Our target is a MoaD/ThiS family protein, or possibly one domain of it, from an unclassified Flammeovirga. The site is a patch of mostly hydrophobic strand residues, edged by loops that offer acidic side chains and exposed backbone.

Here is the target sequence: MKILLFGITKDIIGSSTLDFSIDQTDLTSESLLGILKEKYPELSKLRSIALAVNGEHANGTEVISDRDEVALIPPMSGG

And here is the starting binder, a nanobody: QVQLQESGGGLVQAGGSLRLSCAASGTTSDIYSMGWYRQAPGKEREFVATILLLGTTRYADSVKGRFTISRDNAKNTVYLQMNSLKPEDTAVYYCAVKTAGGGDYLYWGQGTQVTVSS

Numbering runs sequentially along each chain, with no antibody scheme. Every structure and outcome here is a model's prediction, plausible but never measured.

At the outset, the binder's CDR1 lies against target Phe6, CDR2 gathers around target Glu69, and CDR3 reaches target His57 and Pro74. Each variant is made from the best design so far, which we call the parent.

We begin in CDR3 with G102D/G103S. Binder Gly102 brushes the target from Pro74 to Ser77, while binder Gly103 makes a backbone-to-backbone hydrogen bond with that proline. Predicted affinity is diminished versus the parent. The variant has no reliable pose, so we can only suspect that the loop needs glycine's compactness or flexibility, without blaming either edit alone.

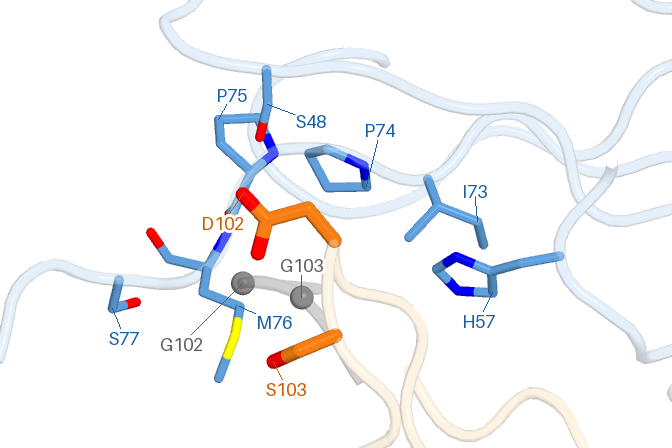
G102D/G103S is laid onto the parent's pose near target Pro74, Pro75 and Met76, with old side chains gray, new ones orange and target residues blue. The close-ups each come from a single predicted structure, whose polar contacts are dashed; the text counts only contacts that most of the models share.

G101F replaces a glycine that grazes target Phe6, Gly7, Ile8 and Pro74. Carrying it, the binder is predicted to bind less well than the parent. Again the model cannot place the binder with confidence; perhaps the ring is hard to accommodate.

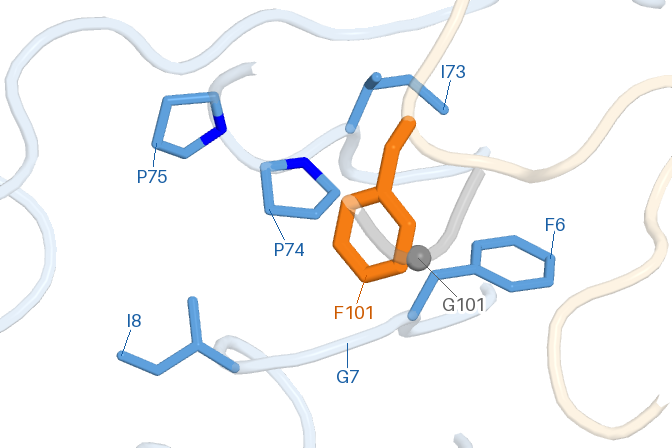
G101F is laid onto the parent's pose near target Phe6, Gly7, Ile8 and Pro74.

A100V enlarges a CDR3 alanine resting on target Phe6. Against the parent, modelled binding is weaker. Valine keeps that contact and reaches target Ile73, but binder Asp30 loses target Phe6 and Gly7, and binder Tyr32 loses target Leu4. The extra bulk may nudge CDR1 aside.

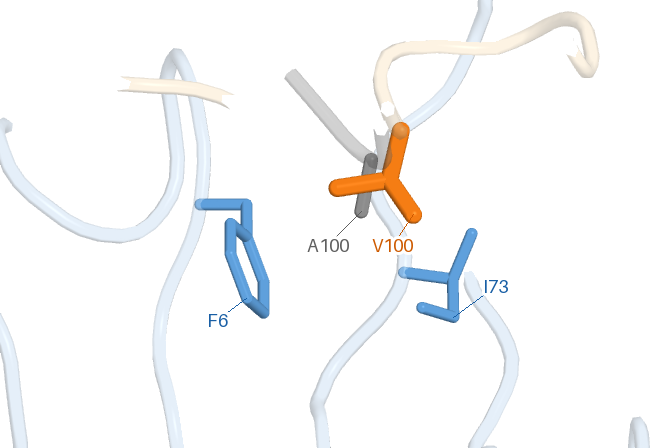
A100V is shown with target Phe6 and Ile73.

In CDR2, L52N changes a leucine lying against target Asn54, Gly55 and Glu69. The predicted outcome is a large loss of affinity. No dependable pose emerges, but asparagine is polar and similar in size, suggesting that leucine's nonpolar surface matters.

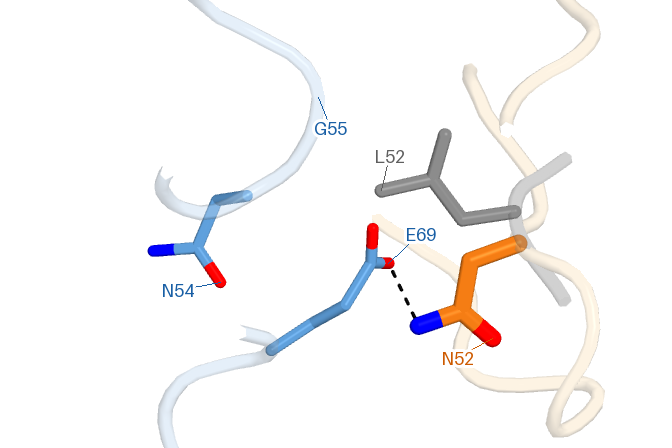
L52N is shown with target Asn54, Gly55 and Glu69.

K98Q neutralizes a CDR3 lysine that just reaches target Gly55. Once it is introduced, the nanobody is expected to bind more weakly. Glutamine finds no lasting contact, and binder Gly103 loses its bond to target Pro74, so the lysine may help position the loop.

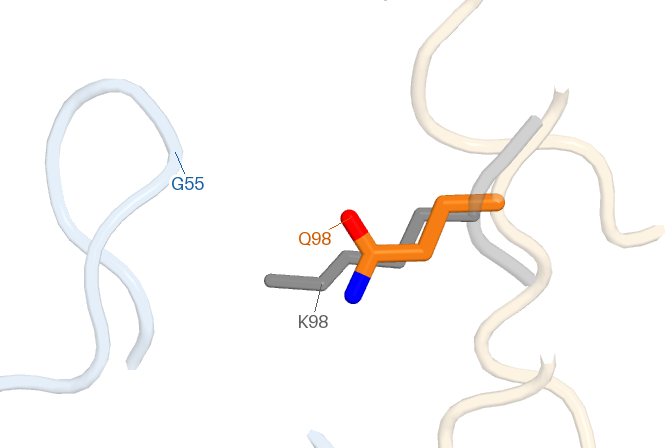
K98Q is shown with target Gly55.

Still on the starting design, D104L replaces a CDR3 aspartate that touches and hydrogen-bonds to target His57. Computed affinity improves over the parent. Leucine gives up that bond but sits against target Glu56 and His57. Binder Lys98 gains a salt bridge to target Glu56 and a hydrogen bond to target Gly55's backbone, while binder Tyr32 bonds to target Glu69's backbone. Removing a negative charge beside a glutamate probably relieves repulsion and frees the lysine to pair with it. We carry D104L forward.

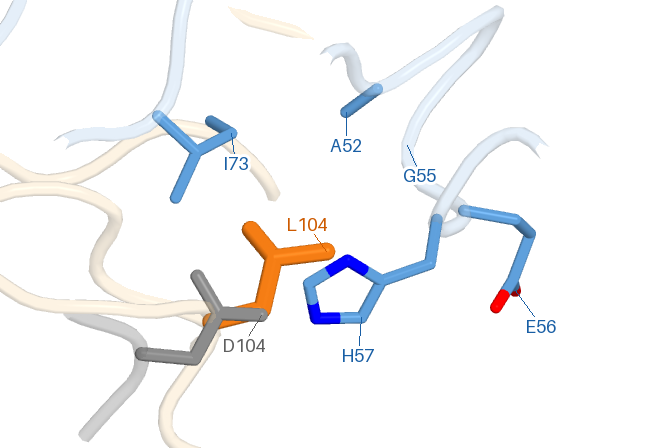
D104L is shown with target Glu56, His57 and Ile73.

Next door, Y105I replaces a tyrosine in faint contact with target Met76. With this edit, the binder is predicted to bind better than the parent. Isoleucine touches that methionine just as faintly, so the contacts don't explain the gain. Y105I joins the parent.

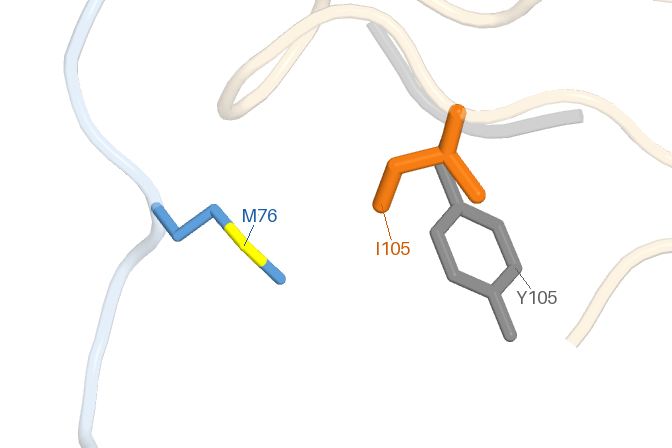
Y105I is shown with target Met76.

G55H/G101F changes two binder glycines: Gly55 bonds through its backbone to target Glu69, and Gly101 skims target Phe6, Gly7, Pro74 and Pro75. Compared with the parent, predicted binding is weaker. Phenylalanine settles on target Gly7, but histidine hardly meets target Glu69, and binder Thr56 loses its backbone bond there. That looser hold may outweigh some new packing elsewhere, though this variant cannot separate the two edits.

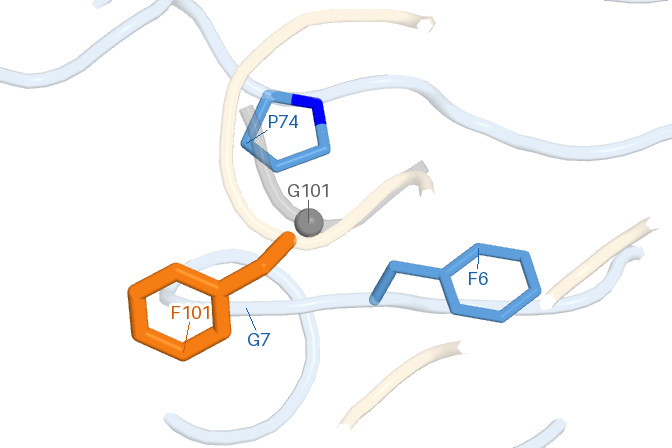
The G101F edit is shown with target Phe6, Gly7 and Pro74.

L52Y revisits the leucine that, in this parent, contacts target Asn54 and Glu69. The computed outcome is a large drop in affinity. Tyrosine keeps those contacts and adds a hydrogen bond to target Asn54's backbone, yet binder Leu53, Gly55 and Thr56 all lose their backbone bonds to target Glu69. The ring probably displaces CDR2. Together with L52N, this suggests that both leucine's size and its nonpolar character count.

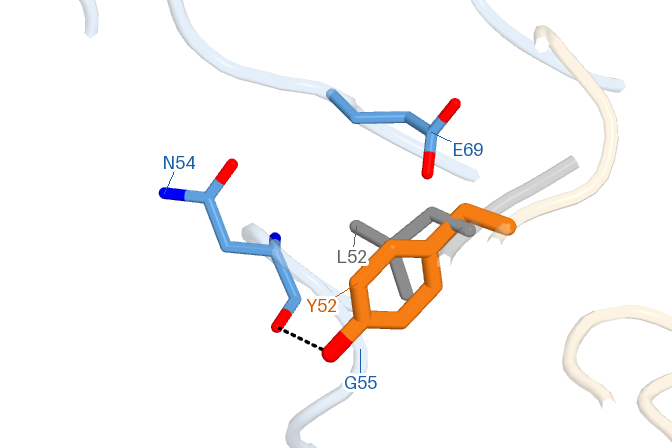
L52Y is shown with target Asn54, Gly55 and Glu69.

Now G101F comes alone on the current parent, where the glycine lightly touches target Phe6, Gly7, Pro74 and Pro75. Once it is in, the nanobody becomes a weaker binder in the model. The ring leans on target Gly7, while binder Gly55 loses its bond to target Glu69 and binder Thr56 its packing there. So this edit is costly even without G55H, possibly because it shifts the whole binder.

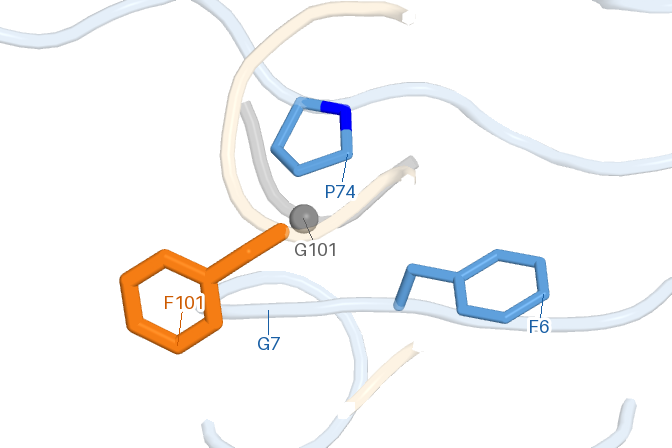
G101F is shown with target Phe6, Gly7 and Pro74.

G103V replaces the glycine whose backbone pairs with target Pro74. Predicted affinity falls far below the parent's. Valine presses on target His57, the proline's bond passes to binder Gly102, and binder Gly55 loses its bond to target Glu69. A branched side chain seems to force CDR3 into a less suitable arrangement.

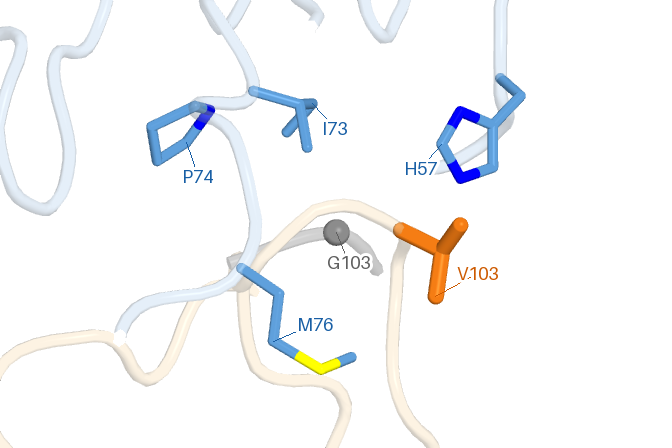
G103V is shown with target His57, Ile73, Pro74 and Met76.

L53H/L54G changes two CDR2 leucines. Both cover target Leu4 and bond through their backbones to target Glu69, and the first also meets target Phe6. Carrying the pair, the binder is greatly impaired in predicted binding. Histidine only grazes the target, glycine keeps just its backbone bond, and binder Tyr32, Gly55 and Thr56 lose bonds to target Glu69. The leucines' packing plausibly steadies that network, though we can't apportion the loss.

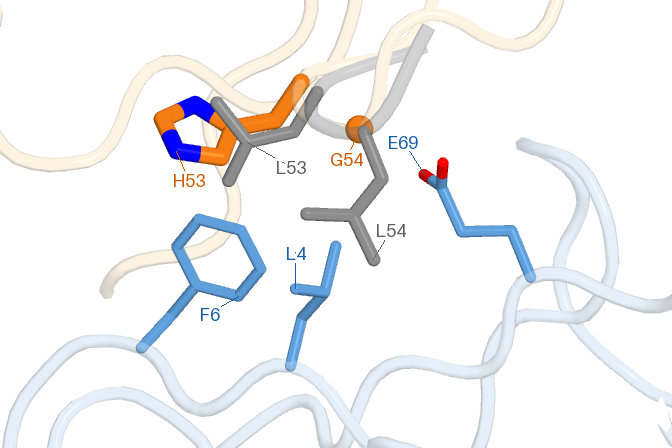
L53H/L54G is shown with target Leu4, Phe6 and Glu69.

L104N replaces the leucine now nestled against target Glu56, His57 and Ile73. Versus the parent, modelled binding is far weaker. Asparagine scarcely reaches the histidine, and binder Tyr32 and Gly55 lose hydrogen bonds. Since asparagine is also neutral, leucine's advantage probably involves hydrophobic packing, beyond simply lacking a charge.

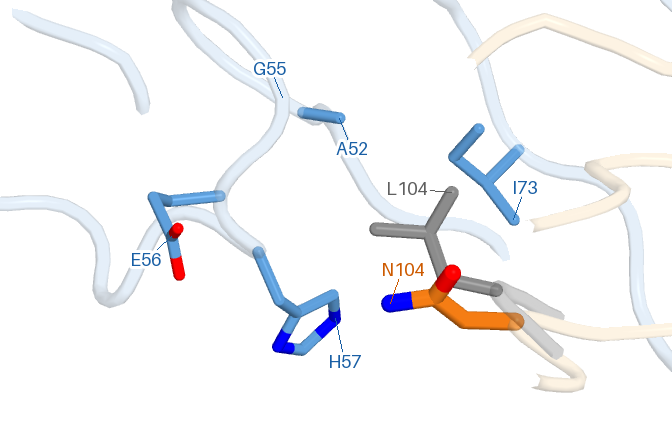
L104N is shown with target Glu56, His57 and Ile73.

G101F/L104D changes the glycine skimming target Phe6 and Gly7, and returns aspartate to the leucine's place against target Glu56, His57 and Ile73. The predicted outcome is a steep loss of affinity. There is no trustworthy pose to inspect, but the result agrees with how each residue fares separately.

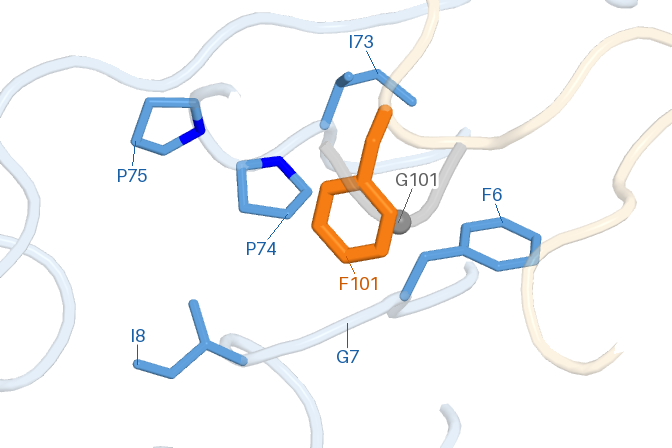
The G101F edit is laid onto the parent's pose near target Phe6, Gly7 and Pro74.

In CDR1, I31W replaces an isoleucine at the fringe of target Phe6. Once it is introduced, the nanobody is expected to be a much weaker binder. Tryptophan stays equally peripheral, and binder Tyr32 adds a contact with target Ala52. The contacts leave this loss unexplained.

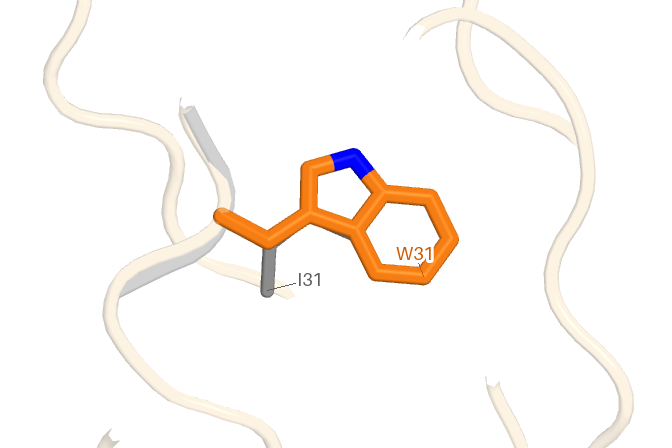
I31W is shown with no target residue close enough to draw.

S33L/G55H changes a CDR1 serine with no stable target contact and the CDR2 glycine whose backbone bonds to target Glu69. Predicted affinity improves over the parent. Leucine lightly touches target Gly55, and histidine preserves the backbone bond. Such small contact changes don't account for the gain, and neither edit is tested alone, so the credit goes to the pair. We keep both.

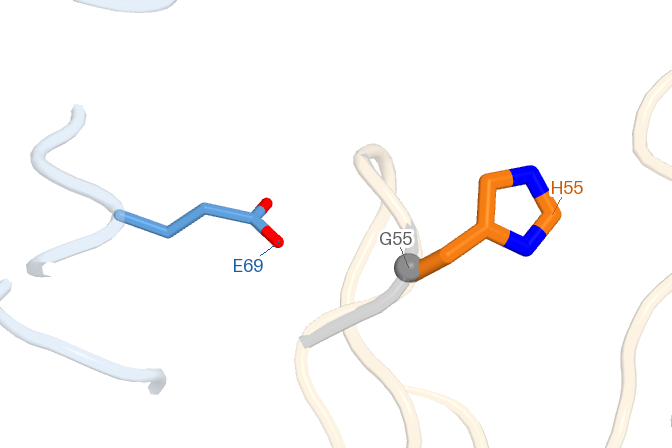
The G55H edit is shown with target Glu69.

That makes S33L/G55H/D104L/Y105I our best design, with a confidently modelled interface and predicted binding far better than at the start.

Here is its sequence: QVQLQESGGGLVQAGGSLRLSCAASGTTSDIYLMGWYRQAPGKEREFVATILLLHTTRYADSVKGRFTISRDNAKNTVYLQMNSLKPEDTAVYYCAVKTAGGGLILYWGQGTQVTVSS

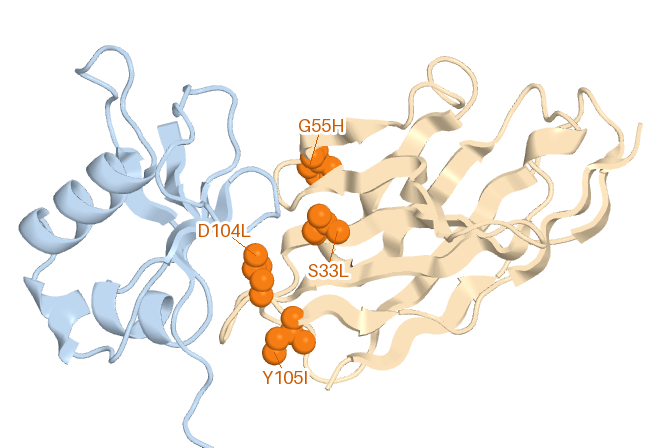
The final complex shows the target in pale blue and the binder in pale orange, with side chains that differ from the start as orange spheres.

So what does this target want? In CDR1, the predictions favor a design with acidic Asp30 pairing with target Lys10 and aromatic Tyr32 covering target Leu4, Phe6 and Ala71, although neither position is varied here. In CDR2, they favor leucines at 52, 53 and 54, with the backbone from 53 to 56 and the Thr56 hydroxyl holding target Glu69. In CDR3, they favor positive Lys98 for target Glu56, small Ala100 on target Phe6, glycines at 101 and 103, and hydrophobic Leu104 against target Glu56, His57 and Ile73. Binder Ile105 and the Leu33 and His55 pair are also preferred, for unclear reasons.

The predictions argue against extra bulk at binder positions 31, 52, 100, 101 and 103, and against small polar side chains at 52 and 104. Above all, they disfavor buying a new local contact at the price of CDR2's hydrogen bonds to target Glu69.